Interviewer: The target is a bacterial NADPH-dependent FMN reductase: MKSKKILVISSSPRRKGNSDAMCDEFVKGALDAGHSAEKIFLGDLKIGYCRGCETCSHLRKPCPQKDDAAKVISAMISSDAIVLATPAYFYTMSAQLKTLIDRCCGDYEKMSGKEFYFIITAADSERENMERVVSSLNGFLDCLDNPSLKGVIMGLGVWHAGEIKGSPADEPLMGGSFFCGERITATFAYV

The starting minibinder is: NLAMRMAAYIAAAQYVAQSILEDDELSPEQKQDLLEKLMKRVMERLEALIKADKKGEKKDDPQ

Computed backbone of the complex, before any changes:
Amino acid sequence: MKSKKILVISSSPRRKGNSDAMCDEFVKGALDAGHSAEKIFLGDLKIGYCRGCETCSHLRKPCPQKDDAAKVISAMISSDAIVLATPAYFYTMSAQLKTLIDRCCGDYEKMSGKEFYFIITAADSERENMERVVSSLNGFLDCLDNPSLKGVIMGLGVWHAGEIKGSPADEPLMGGSFFCGERITATFAYV
Amino acid sequence: NLAMRMAAYIAAAQYVAQSILEDDELSPEQKQDLLEKLMKRVMERLEALIKADKKGEKKDDPQ
């Protein structure tokens, strides 16, 4: 079996929250199946805002900011699949994730052919909020060459343990199961 | 958050299943064997998550 390298980026400001716990389970699932998987928790890293200096884009030179962004971007480039995990804040991704994405300006062309998953959580958000987060993440993917969105995993609101609700997504689902495909879909697993 | 953890594990398993199916170096028999082993591991993990959640149901107290 061909082994894949999977990078899981946890962008929640808080360890052990719902978003970060979902990252842990994704990693465990990949490792159990014989793939390699690594989780990076952005909250432990120093990643500064892009300053808009254009060194990477115009001069084609490395970013002058010497912080943790370079090692995360290097891991993204070397991976077969990338999981972008974020809580939904104000209808979009976390500031932590967006800050990393902005730092990809000089290197995103090296991320051709990558497979992606989104993990999106919200305590009391409506599905509409989740769709806006997916749209914002797809804005990043749209800048990449030949990206493949393999699935979107959504944790919506507060619900009772064990409760399952169907997804209103336009792709087929199996009773609260997940979509995999090239289209953006919402998955209401156990919400 | 049981449902969230189950969903994330299942998504990783689906990615793995897709990788198996797309691997042109595997015979149909090898693909079937790997998928069956994967499904067994998925069921075992889901059962473990359910068991752990029942043990922790007291944390739902409104305090």

All structures and effects on binding here are computed predictions, not measurements.

Is the A3→S + A12→G + Y15→R variant a weaker or stronger partner for the target?

Designer: Weaker, the prediction suggests. These mutations lie in the binder's first helix, which glycine may loosen. Neither design has a reliable placement on the target, so contacts offer no explanation. The start remains the parent.

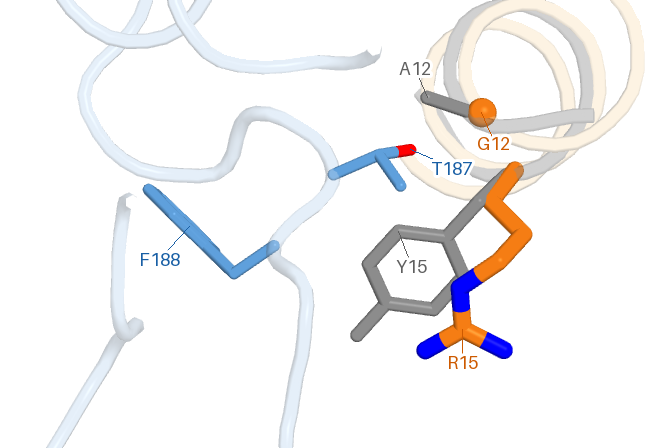
Y15→R and A12→G near target T187 and F188, with the old binder overlaid on the new pose; old side chains are gray, new ones orange and target residues blue. Each close-up shows one of several predicted models, with close polar atoms joined by dashes; a bond that most other predictions lack is treated as absent in the text.

Interviewer: What consequence does A7→L + Y15→A have for binding?

Designer: Predicted binding becomes weaker. The first helix gains a greasy side chain and loses an aromatic one, but again neither design docks convincingly.

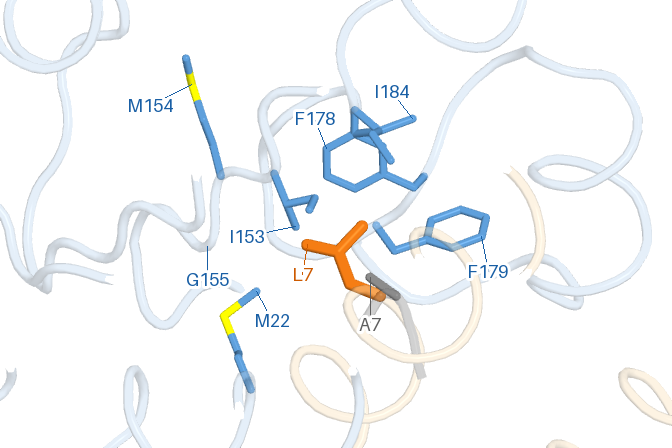
A7→L near target M22, I153 and F178.

Interviewer: Is binding enhanced by A11→F + Y15→E?

Designer: No, it is predicted to diminish. That helix gains a ring at 11 and trades another for a negative charge at 15. With placement still uncertain, the cause is unclear.

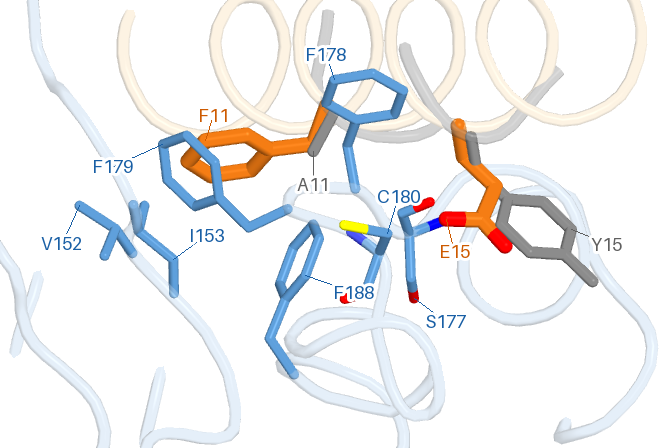
Y15→E and A11→F near target I153, F178 and F188, with the old binder overlaid on the new pose.

Interviewer: Does I10→L + L46→F make a weaker or stronger partner?

Designer: Stronger, by prediction, and this becomes the parent. A credible pose emerges, with L10 in the first helix against target F188. Leucine suits helices and aromatic neighbors, which may help. F46, in the second helix, makes no lasting target contact, though an indirect contribution is possible.

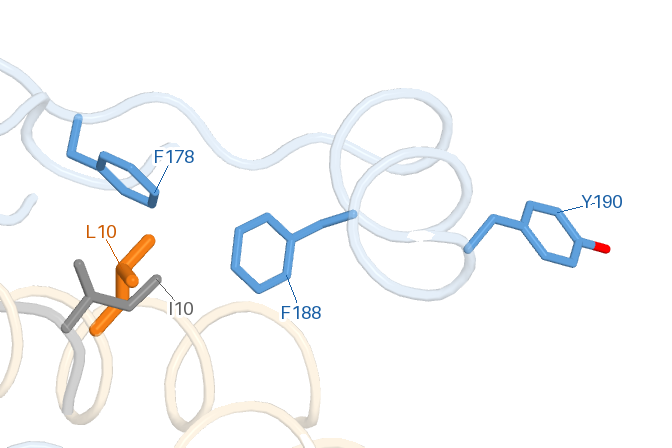
I10→L with target F178, F188 and Y190.

Interviewer: What does Y15→A + S19→M + F46→Y do?

Designer: Predicted binding becomes much weaker, and the pose turns unreliable. The parent's Y15 lies against target K4, I6, A81, E115 and Y117 and hydrogen-bonds to E115. Alanine can neither fill that space nor make that bond, a plausible cause. Binder S19 only grazes the target, and F46 stays off it.

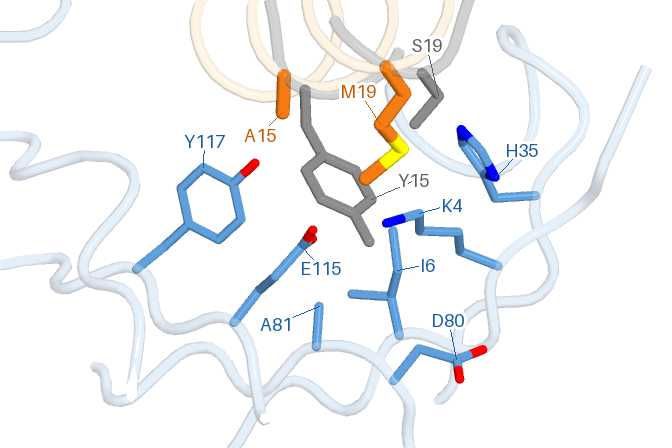
Y15→A and S19→M with target K4, H35, E115 and Y117.

Interviewer: Does A3→Y + Y15→I enhance binding?

Designer: No, it falls sharply in the prediction, with no dependable pose. Isoleucine is hydrophobic but lacks tyrosine's reach and hydroxyl. Binder A3, which touches target W159, also becomes much bulkier, so either mutation could be responsible.

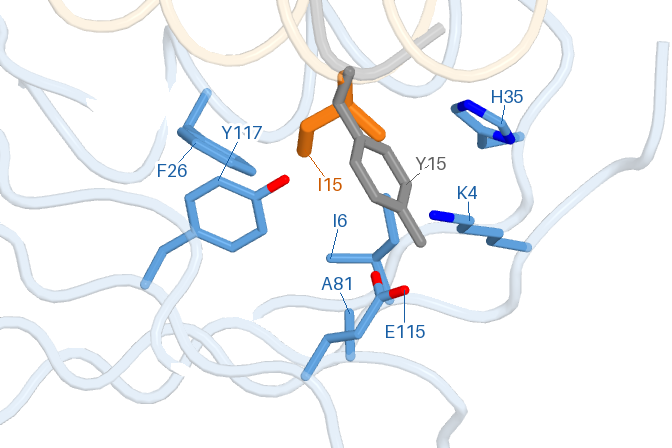
Y15→I with target I6, E115 and Y117.

Interviewer: Is A8→G + D61→E a weaker or stronger partner?

Designer: Far stronger, the prediction says, making it the parent. In the first helix, A8 rests on target M22, whereas G8 only brushes M22, E25 and F26. The binder shifts: Y15 exchanges target K4 for F26 and K150, Q18 also reaches K150, and D23 loses a hydrogen bond to the backbone of target K2. Removing a methyl may let the helix settle better, although E61, in the tail and without lasting contacts, changes too.

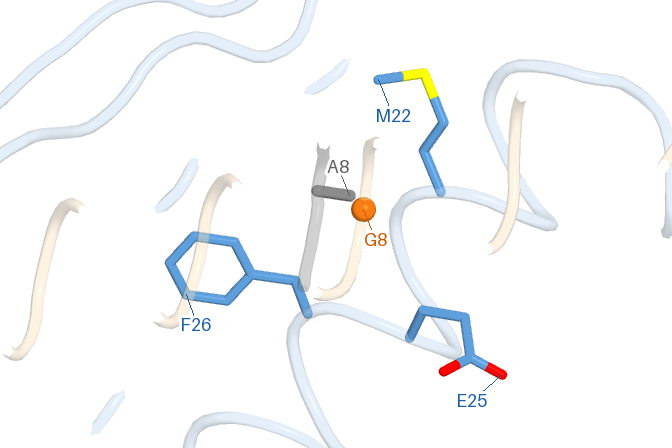
A8→G with target M22, E25 and F26.

Interviewer: What is the consequence of A11→M + Y15→V?

Designer: Much weaker predicted binding. M11 keeps alanine's contacts with target F26, Y117 and I153 and adds I119. But V15 retains only F26 and Y117, losing the E115 hydrogen bond, and the binder moves. The extra contacts apparently cannot replace tyrosine, or methionine may itself crowd the site.

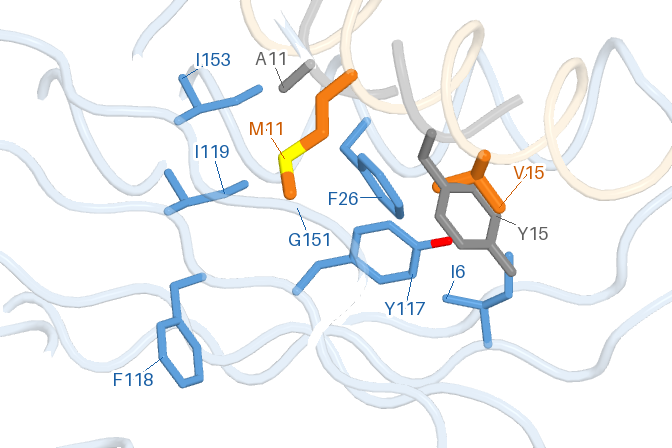
Y15→V and A11→M with target F26, Y117, I119 and I153.

Interviewer: Is binding enhanced by A12→G + L21→Q?

Designer: No, it is predicted to drop steeply, and placement becomes uncertain. Binder A12 nestles against target F26 and G29, while L21 has no persistent contact. Glycine probably sacrifices both a snug methyl and helix stability.

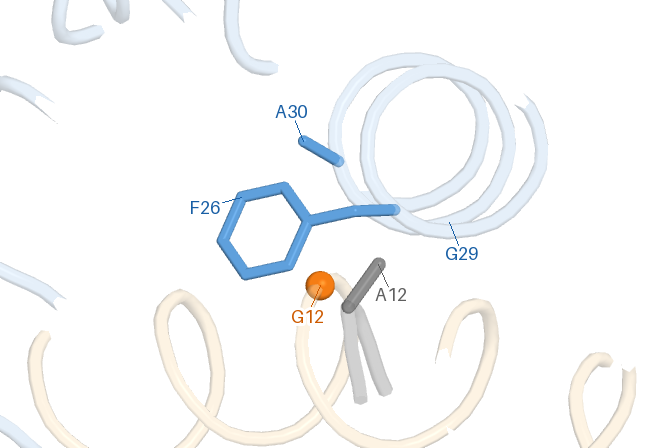
A12→G with target F26, G29 and A30.

Interviewer: Does A12→L + S19→T give a weaker or stronger partner?

Designer: Far weaker, as modelled, again without a trustworthy pose. Leucine may be too large beside target F26 and G29, while binder S19 merely skims target K4. Alanine seems the best-fitting size at 12, though neither replacement appears alone.

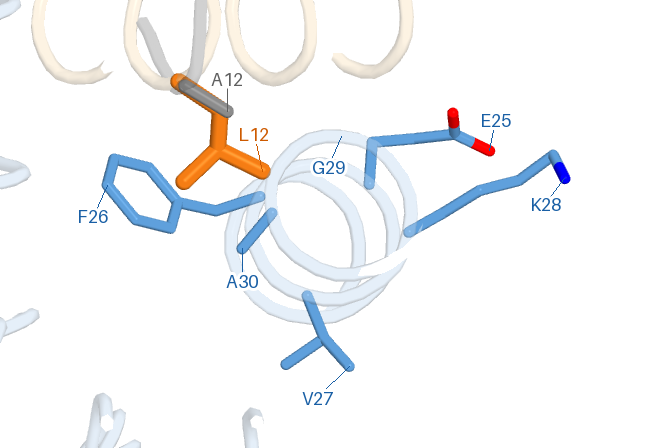
A12→L near target F26 and G29, with the variant overlaid on the earlier design's pose.

Interviewer: What follows from A3→Q + M4→E + Y15→L?

Designer: Predicted binding becomes much weaker, with no clear docking. Binder A3 has no stable contact here, but M4 lies against target N18, M22 and G155, where a charge may be poorly tolerated. Leucine at 15 also gives up the ring and its bond to target E115.

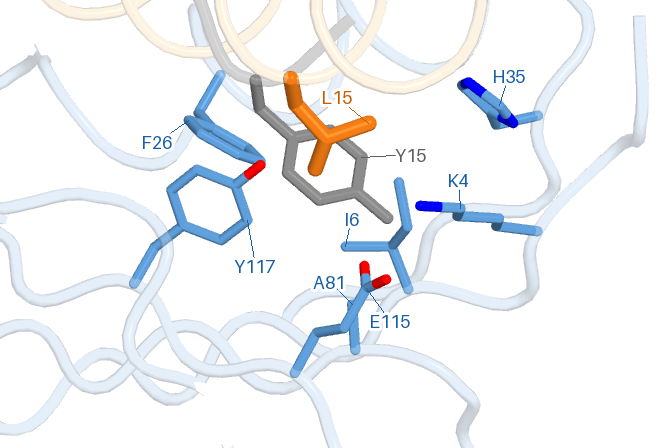
Y15→L with target I6, F26, E115 and Y117.

Interviewer: Does M4→Y + D33→E enhance binding?

Designer: Yes, it is predicted to, and this is the new parent. Y4, early in the first helix, keeps methionine's contacts and adds target T121 and L156. As the binder shifts, its Q14 meets target V158. E33, in the second helix, stays off the target, so the ring's broader coverage is the likelier explanation.

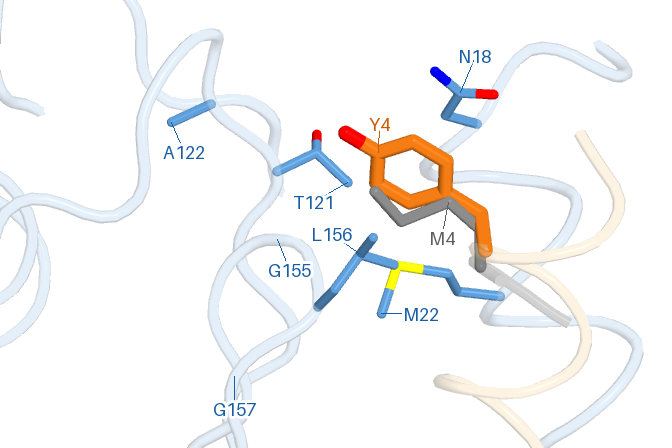
M4→Y with target N18, M22, T121 and L156.

Interviewer: Is A17→F + Q18→M + L49→N a weaker or stronger partner?

Designer: Far weaker, the prediction indicates. Binder position 17 leaves target F188 and scarcely reaches C180, while 18 trades K150 and V191 for C180. In the second helix, N49 only grazes target E25, where leucine sat firmly. The bulky phenylalanine may displace the binder, which also loses contacts with target A21, L156 and V158.

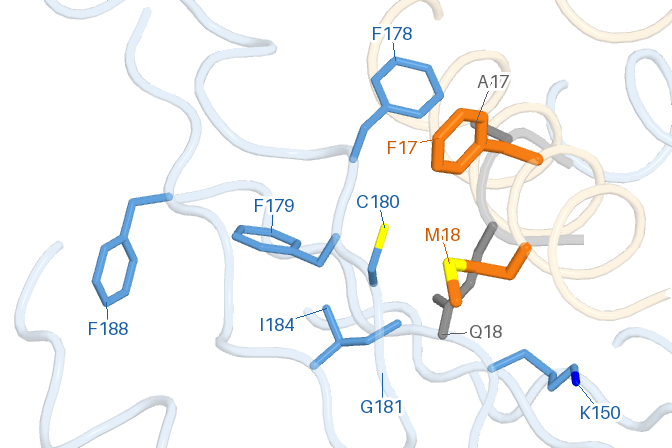
Q18→M and A17→F with target K150, C180 and F188.

Interviewer: What does V16→I + L21→F + L38→P do to binding?

Designer: It becomes much weaker in the prediction. I16 keeps target A33 and adds H35, but binder positions 21 and 38 lose target V191 and F188, respectively. Proline probably distorts the second helix, and the shifted binder loses Y15's packing against target E115.

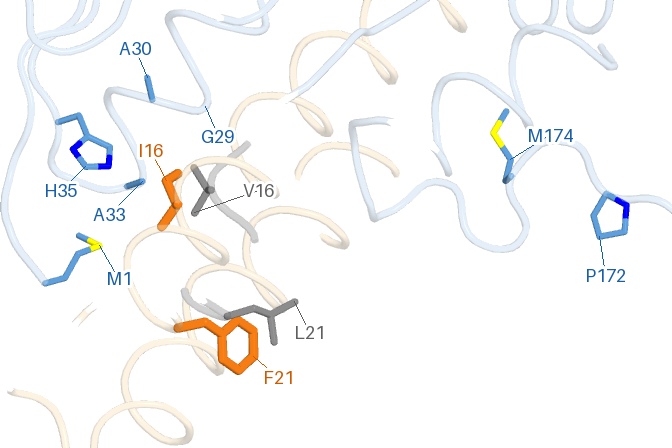
V16→I and L21→F with target A33, H35 and M174.

Interviewer: Is binding enhanced by N1→S + A3→L + K58→F?

Designer: Yes, enhanced in the prediction, so this becomes the parent. L3 keeps alanine's contact with target L156 and offers it more hydrophobic surface. S1 brushes only target N18, where asparagine also grazed K16, G17 and A21. F58, in the tail, has no lasting contact. Binder A17 gains target M174 and P62 gains K16, although R5 now approaches that like-charged lysine. No single mutation can claim the gain.

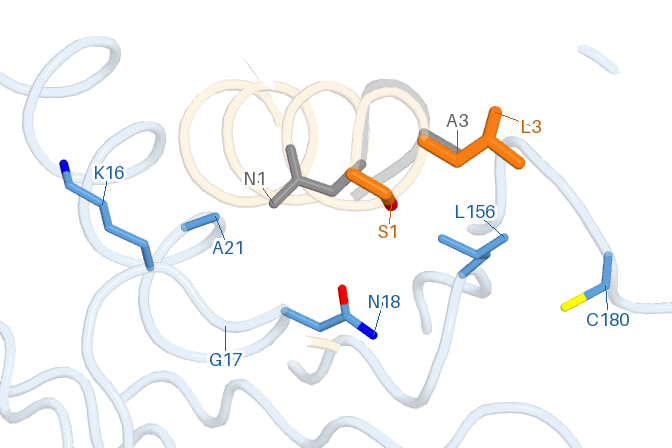
A3→L and N1→S with target K16, N18 and L156.

Interviewer: Does V16→F + M43→I make a weaker or stronger partner?

Designer: Weaker, as predicted, so the parent stays. F16 spreads from target A33 to A30 and H35, while position 43 in the second helix loses target V191. The binder shifts, gaining hydrogen bonds to target K4 but pulling L3 and Y4 off L156. Extra bulk at 16 may lever the helix away.

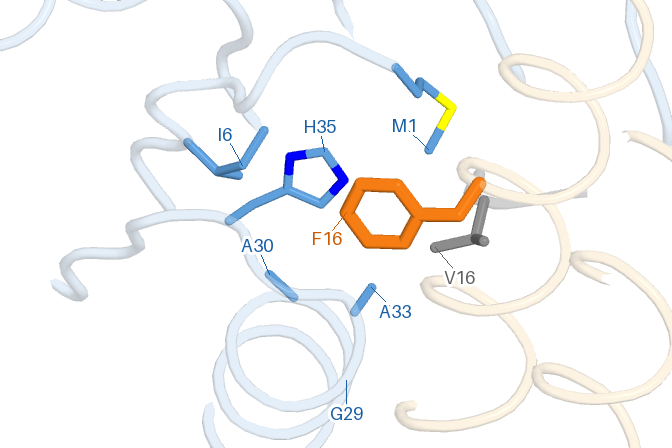
V16→F with target A30, A33 and H35.

Interviewer: Which design is best overall?

Designer: The one carrying N1→S + A3→L + M4→Y + A8→G + I10→L + D33→E + L46→F + K58→F + D61→E. It has a confident interface and is predicted to bind far better than the start: SLLYRMAGYLAAAQYVAQSILEDDELSPEQKQELLEKLMKRVMERFEALIKADKKGEFKDEPQ

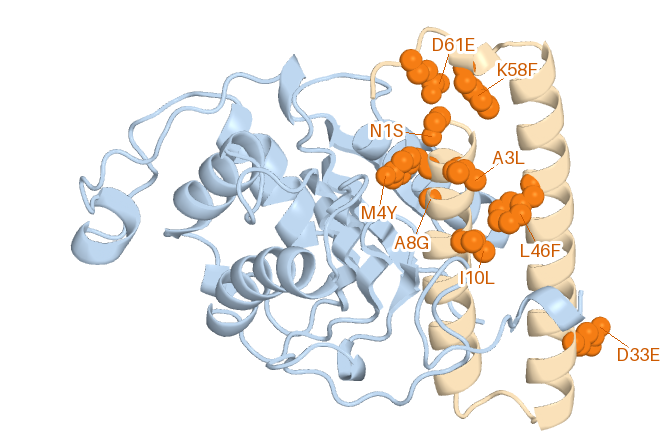
The final complex, with the target pale blue, the binder pale orange and side chains that differ from the start as orange spheres.

Interviewer: What does this target want from a binder?

Designer: The predictions favor a closely seated first helix with large hydrophobic anchors. Binder L3 and Y4 cover target L156, Y4 also meets M22, and L10 lies against F178, F179 and F188. Y15 rests by target I6, F26 and Y117 and hydrogen-bonds to E115. Every variant replacing it fares worse, though always alongside other mutations.

Between the anchors, small residues are favored: G8, A11 and A12 facing target F26, V16 beside A33, and A17 beside M174.

The second helix adds M39 against target F188 and M43 against V191. Polar support comes from binder R5 and R45 pairing with target E25, E22 with K150, and hydrogen bonds from Y9 to D32 and Q14 to Y117.

The predictions argue, tentatively, against charge at 4, glycine at 12, extra bulk at 12, 16 or 17, and proline within the second helix. A new contact seems worth little when it costs an established anchor.